The target, a helix-turn-helix domain-containing protein from Vibrio, poses a problem of mixed chemistry: hydrophobic side chains lie among charged and polar ones, so a binder must cover the former without stranding the latter.

Target sequence: MDNVNMSIGEVLKERRIELVIKQEDLAEQMDVTVQTVSKWERGITEPKATQVAKLAKALKLTEREICQGEKDQITQLDPFEFMKLVGPCMKRISETEVIMTMYEYVDDKQGFINSLAEQSNRPLFTSKERDKSQARNMLALYENGSISFNNEQEEQRCLEVWKRTLSE

Starting minibinder, 78 residues: YIVSKKRLEKAEKFAKRLIKIAEKEGASEITITTYIGALNLIKKLIKKVDNSENGKEIDVSKQIMYTIMFIHYEGENN

In silico complex, binder last:
């Protein structure tokens, strides 16, 4: 990767494309012409400070990311931050859009499918199968010593529920 | 996977709140006991971090990491 930071225009363009937003749609959202968006992305003009704030909101970037170029965010994103960013997005877009995004960005598609199948252990699930998966996980953690109880009544409650759930 | 003490402490707070909400609202026993099991897992992990040389983080299995992340997800969304 080059040693040069990305320009403001390059950050805007890359992020717009990542979000699958057309230049026309961004222009409408920003209340500017398509030509203005195009000039920003090509580095011919720069957005004003007030426009940077609107762009950050529209493209889900911080003002710092826009002004300083794209940094180590992608390479530094831990699983908790990834989940925090992705979770709300999945609730706001259709299942088809989620699936097509996965298809576009996952390099090892067959490996991804195989991993999901192994973790699901079942066809897409009734609540009963999800409950069994939870119980199985908890019992496995209990049996390997990862879960320890200080309260015997609580322990027996949990074990009874988990074992009963699996037997159903 | 590496998990910080801060993540574990937040997960403990989430798990405690989730149990209270779930019991009050009459959630299923599998839901409630899953939260209880996770809470006891998290409490044990916090003790392990406190007893570790660095006192700030520990390496956990994939299964344990997923359980911690599940609690974070549930807590952020409830």
């Amino acid at each position: 990767m080059d040693n040069v930071n990305m320009s403001i225009g390059e950050v805007l363009k890359e992020r717009r494309i990542e979000l699958v937003i057309k230049q026309e749609d961004l222009a409408e959202q920003m209340d500017v012409t398509v030509q203005t968006v195009s000039k920003w992305e090509r580095g011919i003009t720069e957005p004003k400070a007030t426009q940077v704030a609107k762009l950050a909101k529209a493209l889900k970037l911080t003002e710092r990311e826009i002004c300083q170029g794209e940094k180590d965010q992608i390479t530094q994103l831990d699983p908790f931050e990834f989940m925090k960013l992705v979770g709300p997005c999945m609730k706001r877009i259709s299942e088809t859009e989620v699936i097509m995004t996965m298809y576009e960005y996952v390099d090892d598609k067959q490996g991804f499918i195989n991993s999901l199948a192994e973790q699901s252990n079942r066809p897409l699930f009734t609540s009963k199968e999800r409950d069994k998966s939870q119980a199985r996980n908890m019992l496995a953690l209990y049996e390997n010593g990862s879960i320890s109880f200080n309260n015997e009544q609580e322990e027996q409650r949990c074990l009874e529920v988990w074992k009963r759930t699996l037997s159903e | 996977y590496i998990v910080s003490k801060k993540r574990l402490e937040k997960a403990e707070k989430f798990a405690k709140r989730l149990i209270k909400i779930a019991e009050k609202e009459g959630a299923s026993e599998i839901t409630i006991t899953t939260y209880i099991g996770a809470l006891n897992l998290i409490k044990k992990l916090i003790k392990k971090v406190d007893n570790s040389e660095n006192g700030k983080e520990i390496d956990v299995s994939k299964q344990i990491m997923y359980t911690i992340m599940f609690i974070h997800y549930e807590g952020e969304n409830n």

All structures and outcomes here are computed, and none was measured in a laboratory. Initially, binder helix 2 lies along target R157, C158, V161 and W162, while helix 3 reaches target N137 and F80. Each design modifies the running best, and its substitutions carry forward only if it improves on it.

## Design 1: I64F

Binder I64, in helix 3, grazes target L141 and S146. What does an aromatic ring do here?

Result: The design underperforms in silico, and the binder cannot be placed reliably. Phenylalanine may be too bulky for this spot.

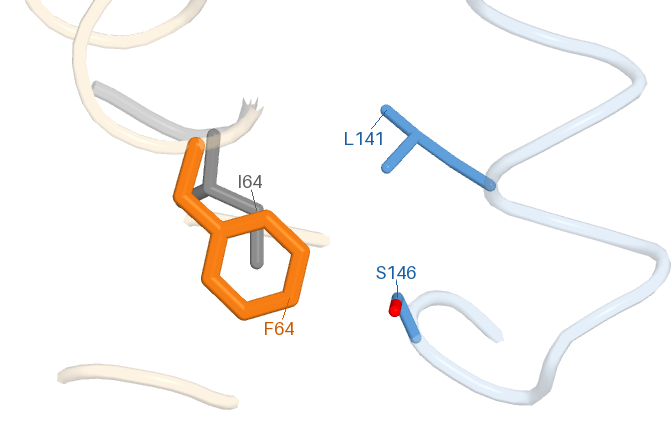
I64F near target L141 and S146, with the old side chain gray, the new one orange and target residues blue. The close-ups each come from a single predicted structure, whose polar contacts are dashed; the text goes by what most predictions agree on, which may be fewer bonds.

## Design 2: E29D

Binder E29, in helix 2, forms a salt bridge with target R157 and rests against V161. Does shortening the acid matter?

Result: The prediction is essentially unchanged. D29 still meets target V161 and pairs with R164 instead, so one arginine apparently replaces the other.

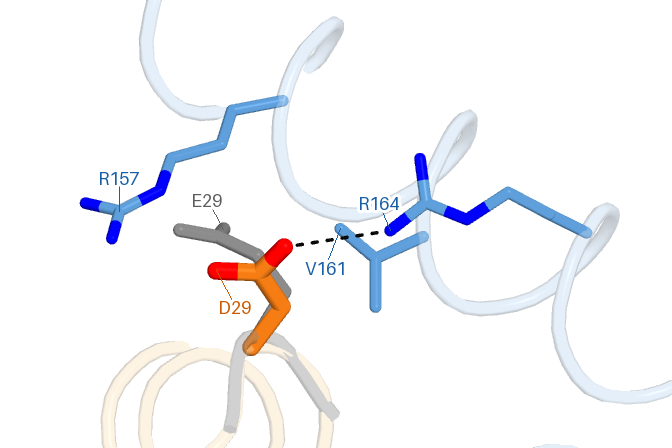
E29D with target R157, V161 and R164.

## Design 3: G37S

Binder G37, in helix 2, lightly contacts target M138, I147 and W162. How does a small polar side chain fare?

Result: The substitution is computed to be unfavorable, with no dependable binding geometry. Serine probably crowds a close approach or puts a hydroxyl in hydrophobic surroundings.

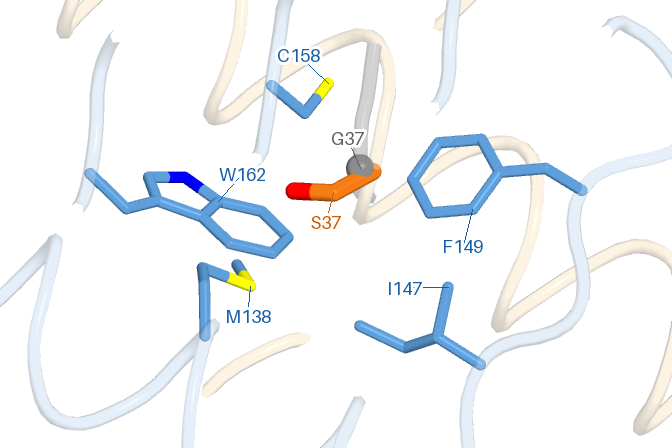
G37S among target M138, I147, F149, C158 and W162.

## Design 4: I32Q

Binder I32, in helix 2, brushes target R157. What follows from offering an amide?

Result: The design ties with the running best. Q32 hydrogen-bonds to target R157 and binder L41 gains target I147, but binder E23 loses its R157 salt bridge. These changes may cancel.

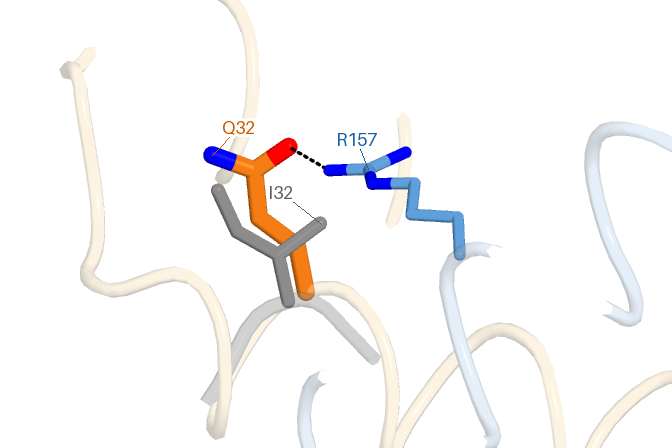
I32Q beside target R157.

## Design 5: V3P, E23R, E76D

Binder V3 (strand 1) contacts target F80, E23 (helix 1) pairs with target R157, and E76 (helix 3) skims target K84. What if all three change?

Result: Little changes in silico. None of the new residues holds a contact, and binder M65 leaves target P79 and F80. Gains elsewhere, including a salt bridge from binder E29 to target R164, may compensate.

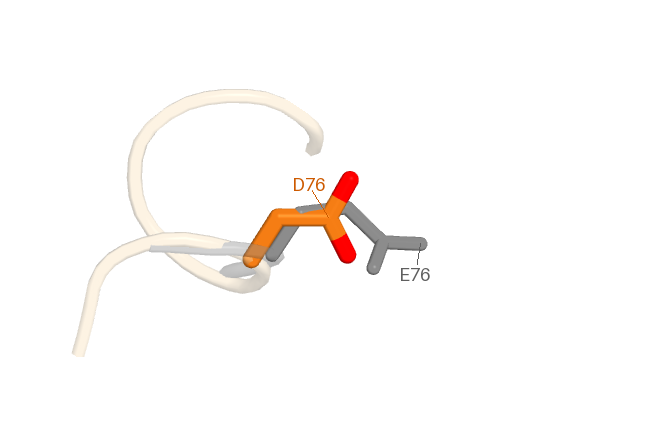
E76D, with the old binder overlaid on the new pose and no target residue close enough to draw.

## Design 6: N77Q

Binder N77, in helix 3, hydrogen-bonds to target K91. Does a longer amide make a difference?

Result: The substitution is computed to be neutral, plausibly because Q77 preserves that bond.

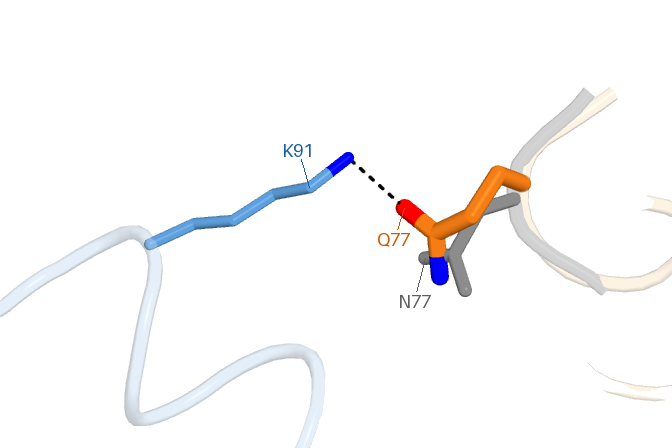
N77Q near target K91, with the old binder overlaid on the new pose.

## Design 7: E23K, K62Q, M65I

Binder E23 pairs with target R157. In helix 3, K62 grazes target Q119 and M65 lies against target P79 and F80. How does this combination compare?

Result: Predicted binding stays about level. K23 puts like charge near target R157, Q62 has no lasting contact, and I65 retains only F80. A new salt bridge from binder E29 to target R164 may offset the losses.

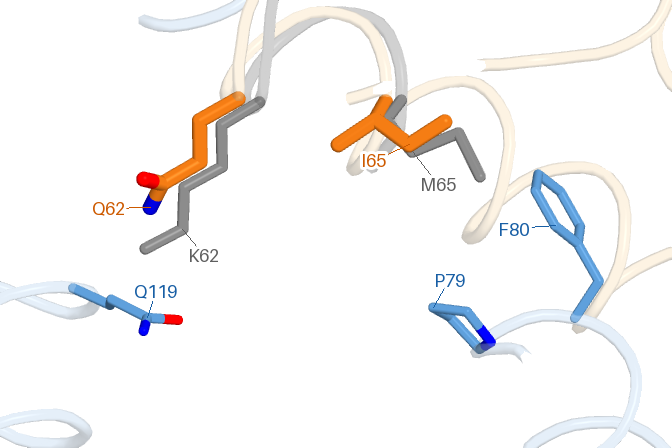
M65I and K62Q with target P79, F80 and Q119.

## Design 8: H72E

Binder H72, in helix 3, leans on target F80. What happens when an acid replaces the ring?

Result: This design outperforms in silico and becomes the running best. E72 has no persistent target contact, binder R7 loses its salt bridge to target E81, and binder M65 leaves target P79. The contacts do not explain the gain.

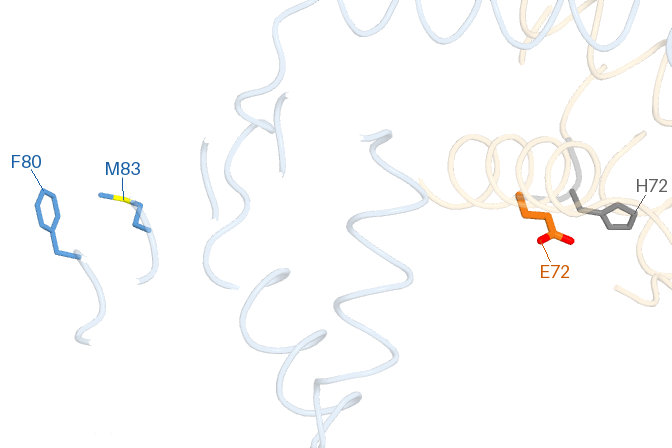
H72E near target F80 and M83.

## Design 9: T34Y

Binder T34, in helix 2, only just reaches target Q134, M138 and W162. How does a much larger side chain fare?

Result: A stronger binder is expected, and T34Y joins H72E in the running best. Y34 settles against target Q134 and M138, while binder L41 gains target I147. The ring probably covers surface that threonine left open, and methionine is a good partner for aromatics.

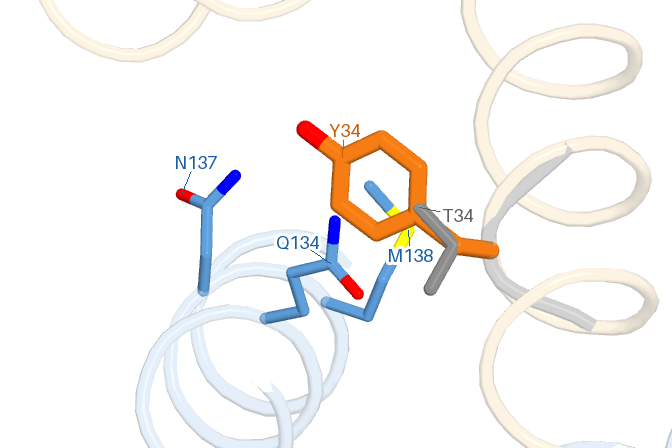
T34Y with target Q134, N137 and M138, the old binder overlaid on the new pose.

## Design 10: I64A

Binder I64 still makes glancing contact with target L141 and S146. What does trimming it do?

Result: The design is expected to be a weaker binder. A64 grazes only L141, binder Q63 loses packing and a hydrogen bond with target N137, and binder L41 loses target I147. Isoleucine may help position its neighbors in this background.

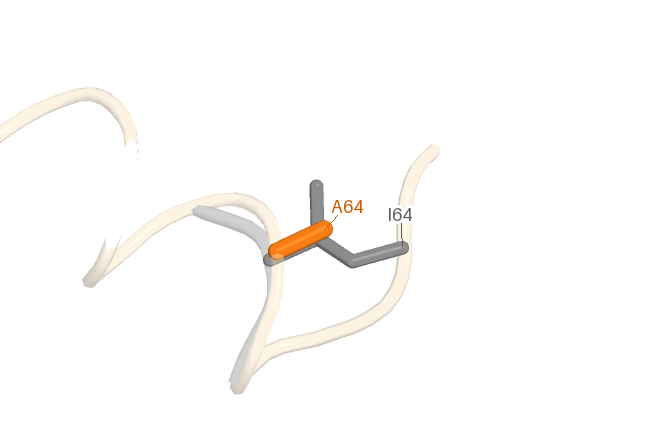
I64A, with the old binder overlaid on the new pose and no target residue close enough to draw.

## Design 11: I30N, L41W, I64T

In binder helix 2, I30 nestles against target D131, A135 and V161, and L41 against target S146 and I147. Binder I64 skims target L141 and S146. What comes of two polar residues and a tryptophan?

Result: The design underperforms in silico by a wide margin. N30 hydrogen-bonds to target T165 but loses A135 and V161, W41 adds target L141, and T64 holds no contact. Binder Q63 loses its grip on target N137. Lost packing and hydrogen bonds may both contribute, but no substitution can be singled out.

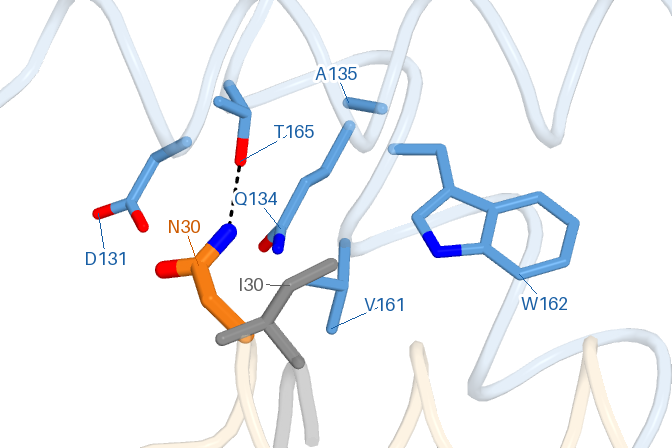
I30N among target D131, A135, V161 and T165.

## Design 12: Y1S, R7Y, K10R

In the running best, binder Y1 (strand 1), R7 and K10 (helix 1) have no consistent target contact. Does replacing them matter?

Result: The trio is computed to be favorable and enters the running best. The new residues also lack lasting contacts, so the interface offers no explanation, and their separate contributions are unknown.

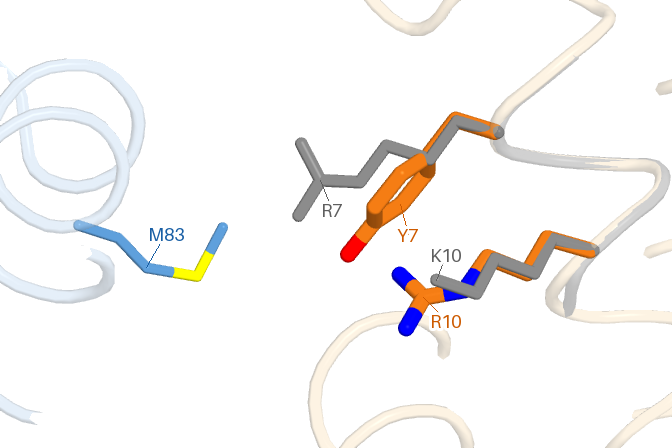
R7Y and K10R with target M83, the old binder overlaid on the new pose.

## Design 13: I30L, T33I, Q63E

Binder I30 meets target D131, A135 and V161. Binder T33 (helix 2) sits against target R157, C158, V161 and W162, hydrogen-bonding to W162. Binder Q63 (helix 3) hydrogen-bonds to target N137 and contacts L141. How do similarly sized replacements fare?

Result: A far weaker binder is expected, and no reliable complex emerges. Removing the T33 hydroxyl and Q63 amide could break their hydrogen bonds, though no substitution is tested alone.

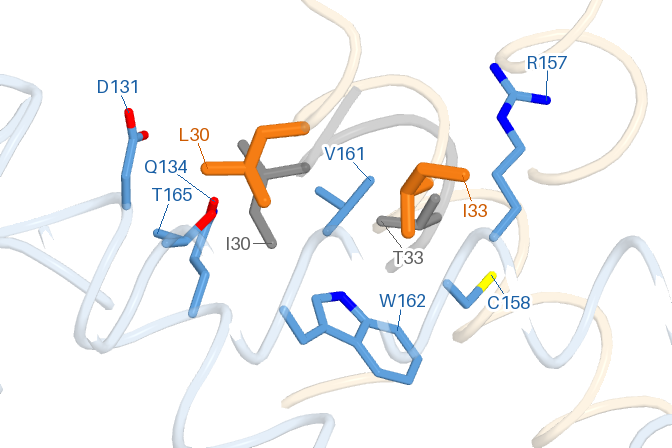
T33I and I30L with target D131, R157, C158, V161 and W162.

## Design 14: I30M

Binder I30 again starts against target D131, A135 and V161. What does a longer, flexible hydrophobic chain do?

Result: The design roughly matches the running best. M30 additionally reaches target Q134, W162 and T165, but the cost of ordering methionine may absorb the benefit.

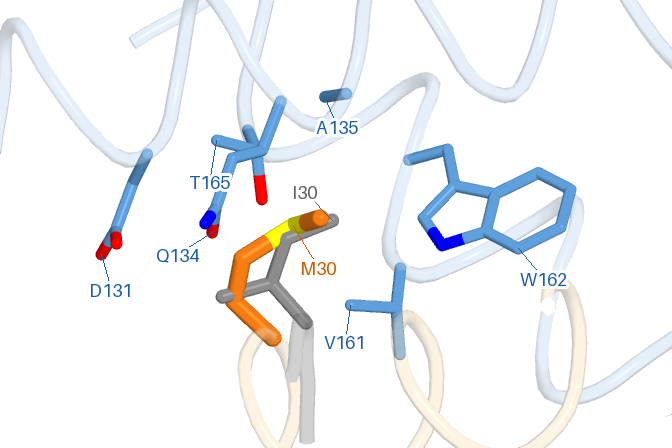
I30M among target D131, Q134, A135, V161, W162 and T165.

## Design 15: A27E, I64A, F70Y

Binder A27, in a loop, holds no target contact. In helix 3, I64 brushes target L141 and S146, and F70 brushes target R130 and Q134. What is the joint effect?

Result: The combination is computed to be neutral. E27 holds no contact, A64 grazes target L141, and Y70 hydrogen-bonds to target Q134. The accompanying substitutions or the newer background may mask the earlier cost of I64A.

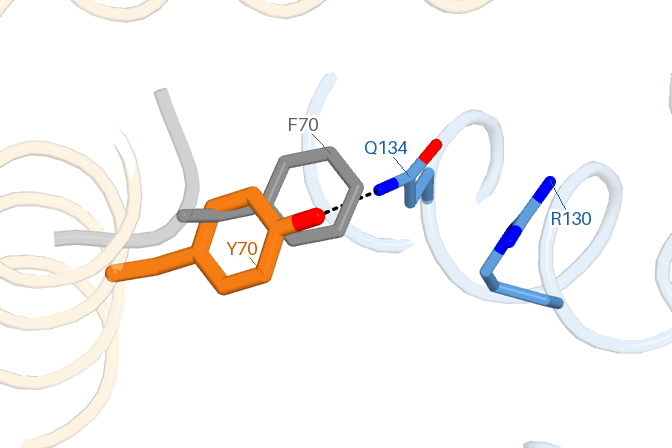
F70Y with target R130 and Q134.

## Design 16: F70Y

Binder F70 lies at the fringe of target R130 and Q134. What does the added hydroxyl do alone?

Result: Predicted binding hardly moves. Y70 merely skims target Q134, suggesting that its hydrogen bond depends on context.

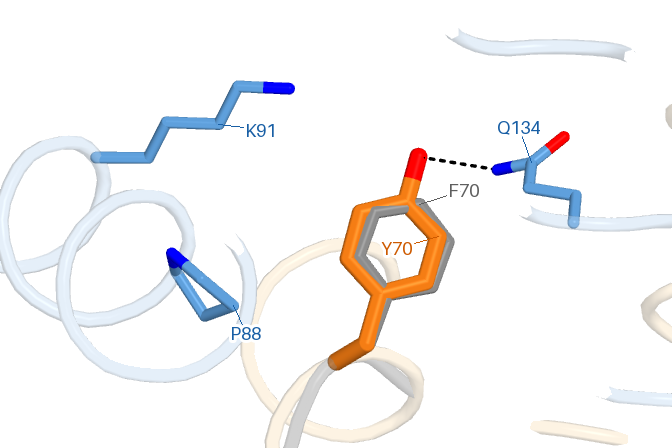
F70Y with target P88, K91 and Q134, the old binder overlaid on the new pose.

## What the target wants

The overall best is design 12, which carries Y1S, R7Y, K10R, T34Y and H72E. It far outperforms the start in silico, with a confidently predicted interface.

Final sequence: SIVSKKYLERAEKFAKRLIKIAEKEGASEITITYYIGALNLIKKLIKKVDNSENGKEIDVSKQIMYTIMFIEYEGENN

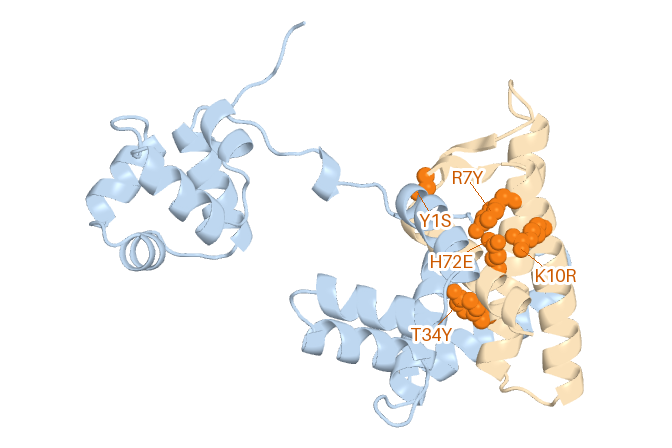
The final complex, with the target pale blue, the binder pale orange and substituted side chains as orange spheres.

The predictions favor an interface carried by binder helix 2: a hydrophobic residue at 30, threonine at 33 bonded to target W162, glycine at 37, and tyrosine at 34, which covers target Q134 and M138 and, in the final model, hydrogen-bonds to N137. An acid at 29 pairs with a target arginine. Binder I36 adds packing, and N40 and K44 add hydrogen bonds, although these three were never varied.

In helix 3, the models favor keeping polar Q63 and T67 against target N137, with isoleucine at 64. They also prefer E72 and the S1, Y7 and R10 combination, for reasons the contacts leave open.

The predictions argue against serine at 37, phenylalanine at 64 and, less consistently, shrinking that residue. The largest computed losses come from combinations that alter binder position 30 while also disturbing Q63. Extra contacts alone do not ensure stronger predicted binding.